Interviewer: The target is Stage 0 sporulation protein A homolog, from Bacillota.

Target sequence: MSTILLVEDNPHIMKINSSCLSMEDYSVLEAADAAQCRYMLSNNDVDLVILDIMLPDGDGISLCREIKAKYDIPILFLSALSENDDIITALRAGGDDYLPKPYDIQVLIARVEARLRSVRKDKRYISFGRLRLDTVSMAAYFADNDLLTTQKEFSILLMLARNIGSTVPKAELYENVWGLPYSDNANALFTAVSRLNKKLDDNKADVTITYERGKGYALESI

Starting minibinder: RAYGSVGGYDLTIYAYSPETSDEVNPLDFNQRDILAIIENMLNGINSYDSDEYRLVYARREGTTLAFSILDKKSGIKYLFLVDARRNQ

Predicted complex (target, then binder):
Amino acid sequence: MSTILLVEDNPHIMKINSSCLSMEDYSVLEAADAAQCRYMLSNNDVDLVILDIMLPDGDGISLCREIKAKYDIPILFLSALSENDDIITALRAGGDDYLPKPYDIQVLIARVEARLRSVRKDKRYISFGRLRLDTVSMAAYFADNDLLTTQKEFSILLMLARNIGSTVPKAELYENVWGLPYSDNANALFTAVSRLNKKLDDNKADVTITYERGKGYALESI
Amino acid sequence: RAYGSVGGYDLTIYAYSPETSDEVNPLDFNQRDILAIIENMLNGINSYDSDEYRLVYARREGTTLAFSILDKKSGIKYLFLVDARRNQ
């Protein structure tokens, strides 16, 4: 589920956009000004910002530059401003799209979908330490060296990398990766983890897979 | 906002003008048309075309409805948000 931060001080525009985006199965966060926007970004994982250029406590173009300096998040501007110089200034500040008011709600929804397709492509890689997982090619790299993982080995790494700071029970890990019910004779998981750890060690990786009896597997820094 | 009833539902209706970014009074619209659109949507019908209005956007999530009408005389589109609750 993608999370959208709406930055808008007009309560009617906020109600419209928040309600309609929520119906499209987005998680919607609301900020009425630049201060709330900064708060929401520092406390939440946001996939896209919809940003009014005119805010009560600052201008949205300056806020866009600030956001782009700290985050890799697409920004869709909304504004009553329609002059070419204002549009060019917003896009040069790092804005990814611009939608002048008034707009049809279906156009806003379509633009949000298009920018979120871009975000999904940019989230192709998952990293932990110097380990990098390419979720499109299904290849794992350490320090730019291909670890040459099998499909099962990559899937194990991927699941553990999405659960950093936790252990994954062996039954849950096996069932997710193999798509089969876990049984006491599931030696395939143990063998795959052992081979994975050997590949990590042979590449002098700064990460390893650990096992905690009674709890499961975790990917940890060395 | 306005209140209404149709097809065993109690309705809370909000209307908005995108051009002025204002809430407008749903009672300023042809109420027969608005209630017919809502009843159609509650029955899974997402089309409506009368002498005054054409339905140009319709979405339902559970008991929440959103739809836009084109006012054929003015060419202005209006957005409606509706909360529909079973009246039991």

All structures and changes in binding here are predictions, not measurements.

The first trial is E61K. Binder E61 sits near the like charge of target D25. Which is predicted to bind more tightly, the variant or the start?

Designer: The variant, which becomes the incumbent. K61 forms a salt bridge with target D25, hydrogen-bonds to the backbone of S22 and rests against M23. Turning repulsion into attraction probably explains the gain.

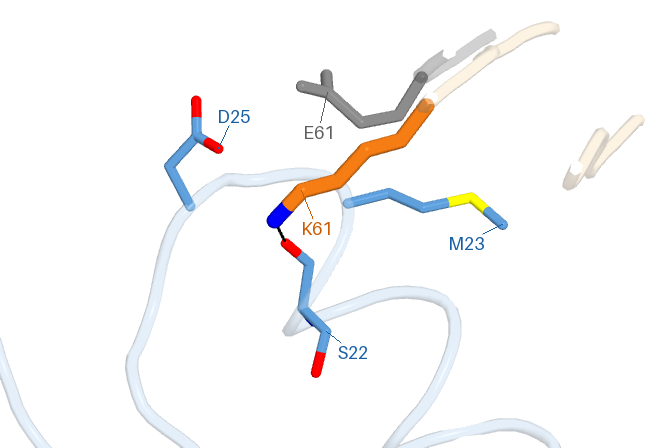
E61K is shown with target S22, M23 and D25, with the old side chain gray, the new one orange and target residues blue. In every panel, a dashed line is a polar contact in that particular model; only those that persist from model to model count as bonds in the text.

Interviewer: Binder E23 grazes target H12, and binder S68 grazes target I105. Can I order E23N/S68L without losing binding?

Designer: No, predicted binding drops. N23 still grazes H12, L68 meets target Q106, and binder Y16 and Y57 lose their packing against target H12 and I105 respectively. Leucine may crowd the interface, but either edit could be responsible.

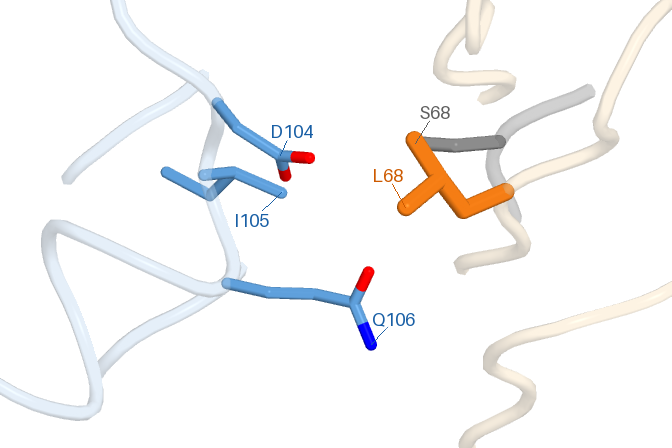
S68L is shown with target D104, I105 and Q106.

Interviewer: Binder T64 lies against target M23, and binder K77 pairs with target D104. How does T64K/K77Q compare with the incumbent?

Designer: It matches closely in predicted affinity and is not kept. K64 only brushes M23, while Q77 trades the salt bridge for a hydrogen bond to target Q106, which may compensate.

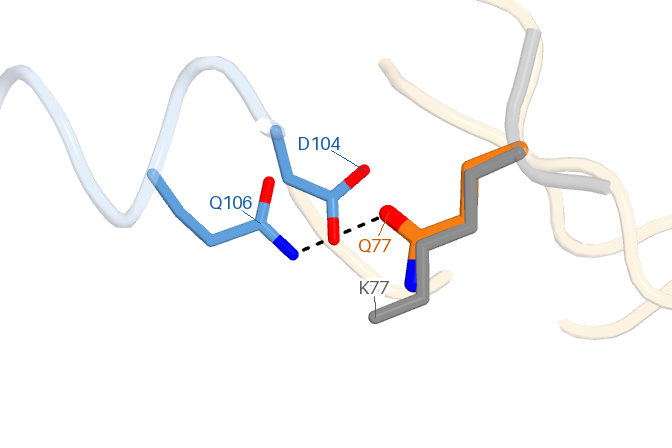
K77Q is shown with target D104 and Q106.

Interviewer: Binder V56 just reaches target Q106. How would binding shift with V56N?

Designer: It is not expected to shift, so valine stays. N56 only skims target D104 and Q106, suggesting a peripheral position.

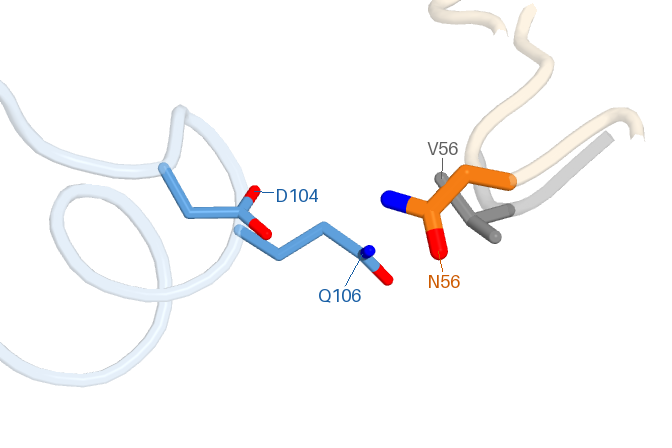
V56N is shown with target D104 and Q106.

Interviewer: Binder R59 forms a salt bridge with target E24, and binder T64 contacts target M23. Which binds more tightly, R59W/T64M or the incumbent?

Designer: The incumbent, by a wide predicted margin. The variant cannot be placed reliably on the target. Losing the charge pair while adding bulk is a plausible cause.

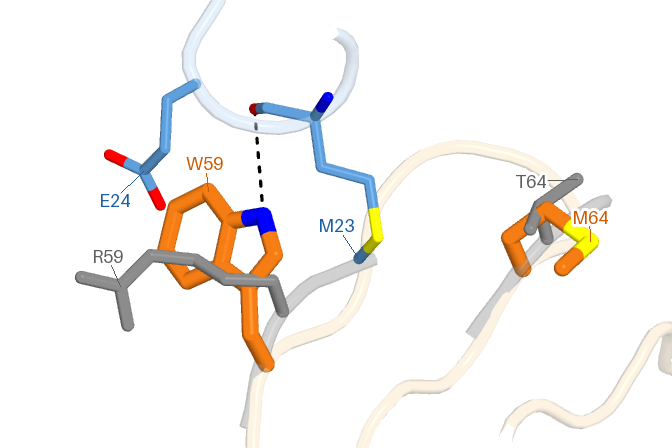
R59W/T64M is shown with target M23 and E24.

Interviewer: Binder Y14 leans on target K15, and binder T64 on target M23. Is Y14E/T64K safe to order?

Designer: Yes, binding is predicted to improve, and both edits carry forward. E14 forms a salt bridge with K15, K64 keeps the M23 contact, and binder S21 gains a backbone hydrogen bond to target H12. The new charge pair may help, though neither edit is tested alone.

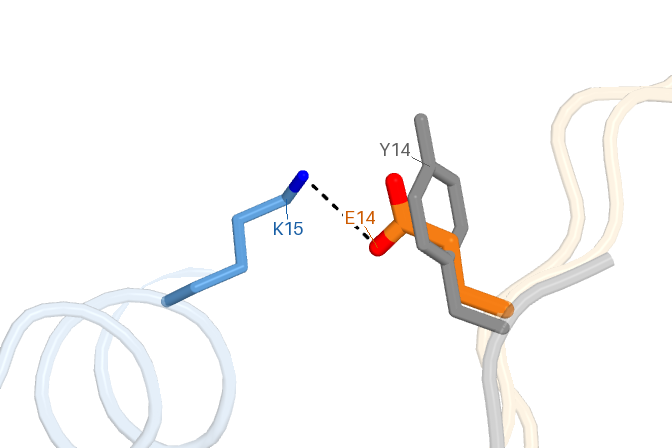
Y14E is shown with target K15.

Interviewer: I would like to know how S68N compares with the incumbent, whose serine lightly contacts target I105.

Designer: It falls short in predicted affinity. N68 makes the same faint contact, and binder Y57 gains a hydrogen bond to target E24, so the contacts don't explain the loss. Taken with the leucine variant, it suggests this position prefers a small side chain.

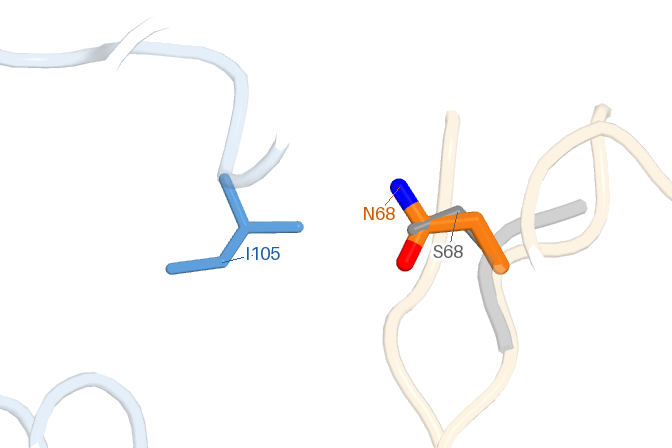
S68N is shown with target I105.

Interviewer: Binder K61 engages target S22, M23 and D25, while binder L79 nestles against target I16 and C20. What would K61F/L79K do to binding?

Designer: It is predicted to weaken sharply, and no dependable bound structure emerges. Phenylalanine cannot form the salt bridge, and lysine brings charge to a hydrophobic patch. Either could be costly.

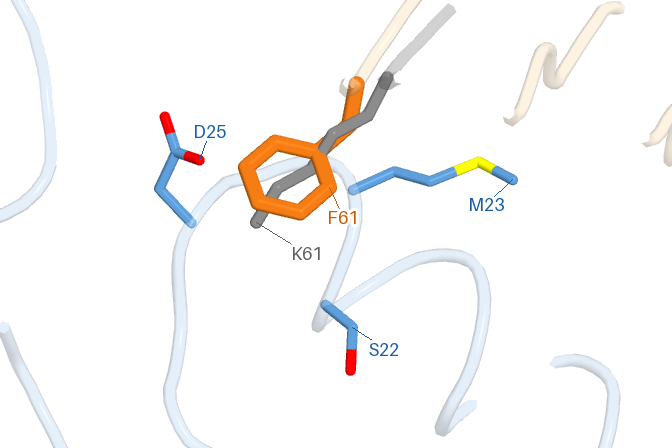
K61F is shown with target S22, M23 and D25.

Interviewer: Binder D22, in a loop, hardly reaches target H12. Which binds more tightly, D22E or the incumbent?

Designer: Neither; their predictions look equivalent, so aspartate stays. E22 keeps the charge and the glancing contact. Binder S21 loses its hydrogen bond to H12, apparently at little cost.

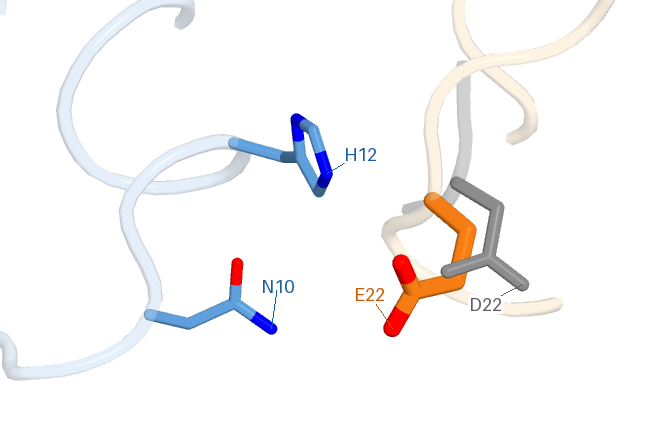
D22E is shown with target N10 and H12.

Interviewer: Binder Y57 lies across target I105, Q106 and I109. Can I order Y57L without worrying about binding?

Designer: No, predicted binding falls steeply, leaving no trustworthy model of the complex. Leucine is hydrophobic too, but probably cannot cover that stretch of helix as the broad aromatic ring does.

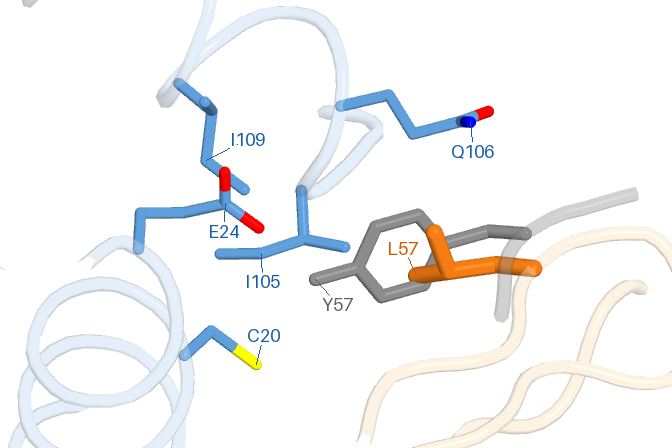
Y57L is shown with target C20, E24, I105, Q106 and I109.

Interviewer: Binder loop residues P18 and D22 brush target P102 and H12 respectively. How does P18L/D22R measure up?

Designer: It is predicted to outperform the incumbent and takes its place. L18 settles against target I16 and I105, while R22 still only skims H12. Added hydrophobic packing is the likeliest reason, though the edits aren't separated. The gain comes despite binder E14 losing its salt bridge to target K15.

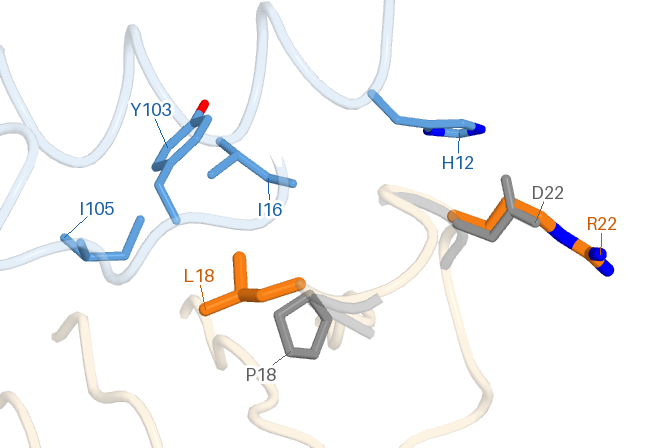
P18L/D22R is shown with target H12, I16, Y103 and I105.

Interviewer: Binder R59 now pairs with target E24 and hydrogen-bonds to the backbone of M23, and binder L79 covers target I16 and C20. How would binding shift with R59L/L79T?

Designer: It is expected to weaken. L59 still touches M23 and E24 but makes neither polar interaction, and the shorter T79 keeps only I16. Both losses may contribute.

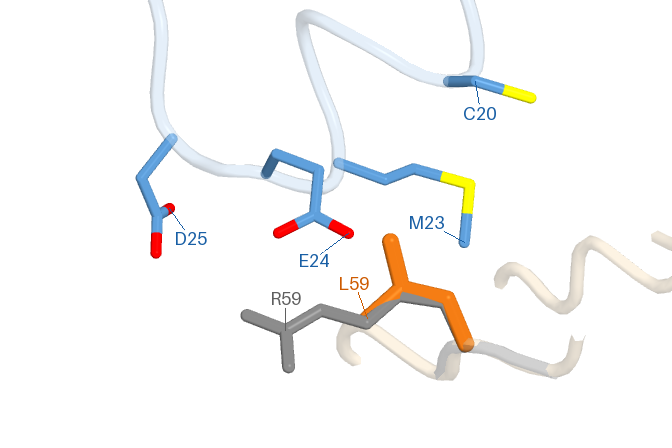
R59L is shown with target C20, M23, E24 and D25.

Interviewer: Binder K61 still contacts target S22, M23 and D25. Which binds more tightly, K61I or the incumbent?

Designer: The incumbent does, in the prediction. I61 retains the M23 packing but loses the salt bridge and the hydrogen bond. This single edit suggests that lysine's charged tip adds something packing alone cannot supply.

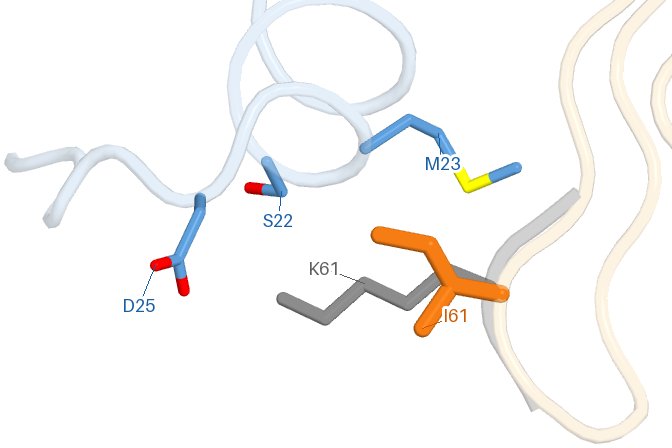
K61I is shown with target S22, M23 and D25.

Interviewer: Binder N87 sits in a loop with no lasting target contact. Can I order N87Q without losing binding?

Designer: Yes, predicted binding holds steady, though the edit is not kept. Q87 makes no lasting contact either, which probably explains the indifference.

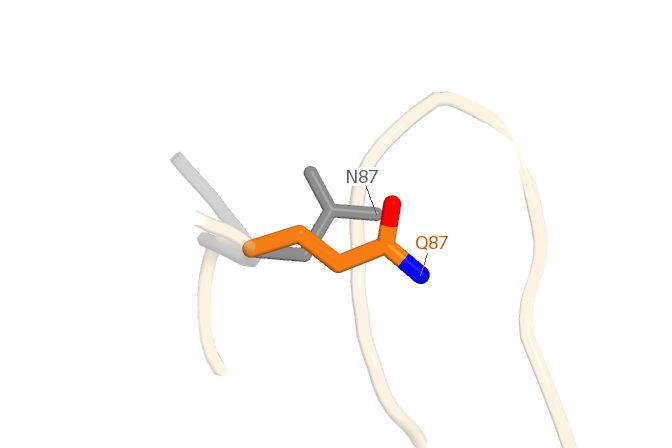
N87Q is shown with no target residue close enough to draw.

Interviewer: Binder A66 touches target M23, and binder K77 pairs with target D104. Where does A66V/K77N stand against the incumbent?

Designer: About level in predicted affinity, so the incumbent stays. V66 keeps the M23 contact, while N77 lets go of the target. New contacts from binder V56 and Y57 to target Q106 may offset the missing salt bridge.

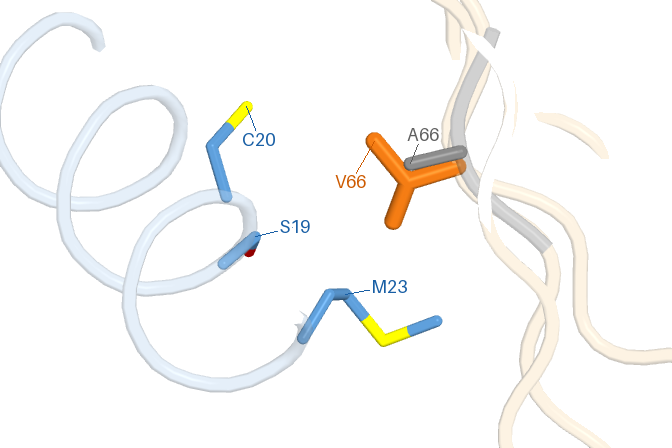
A66V is shown with target S19, C20 and M23.

Interviewer: Binder R59 holds target M23 and forms a salt bridge with E24. How would binding shift with R59E?

Designer: It is predicted to weaken greatly. E59 still rests on M23 but puts a negative charge beside E24, probably replacing attraction with repulsion.

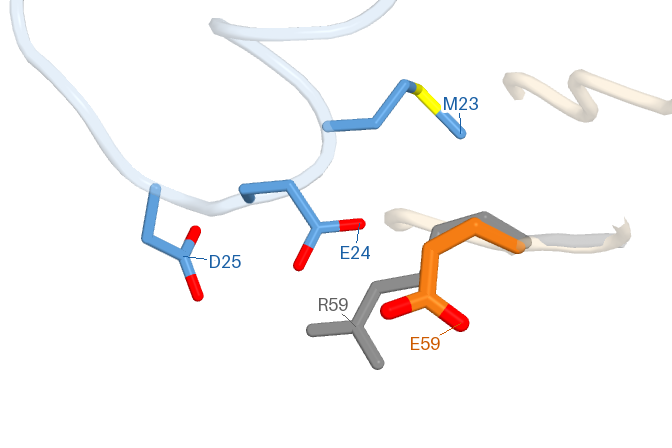
R59E is shown with target M23, E24 and D25.

Interviewer: Which design ranks highest overall?

Designer: The one carrying Y14E/P18L/D22R/E61K/T64K. It is predicted to bind far better than the start, with a confidently modelled interface.

Final sequence: RAYGSVGGYDLTIEAYSLETSREVNPLDFNQRDILAIIENMLNGINSYDSDEYRLVYARRKGTKLAFSILDKKSGIKYLFLVDARRNQ

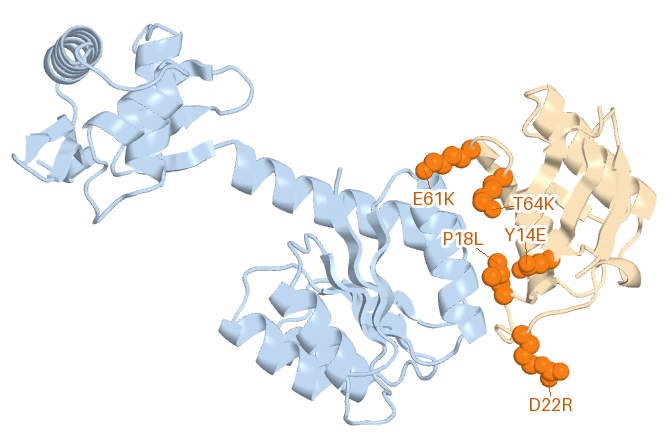
The final complex is shown with the target pale blue, the binder pale orange and side chains that differ from the start as orange spheres.

Interviewer: What does this target want from a binder?

Designer: The predictions favor positive side chains at binder positions 59 and 61, facing target E24 and D25. They also favor covering the target's hydrophobic helix surfaces: binder Y57 on target I105 and I109, and probably binder L79 on target I16 and C20 and binder L18 on target I16 and I105. The evidence for both leucines comes from paired edits.

Binder positions 56 and 87 tolerate the edits tried, and the salt bridge from binder K77 looks replaceable. The predictions argue against acidic or hydrophobic replacements at binder 59 and 61, giving up the ring at 57 and, less certainly, enlarging 68 or making 79 polar.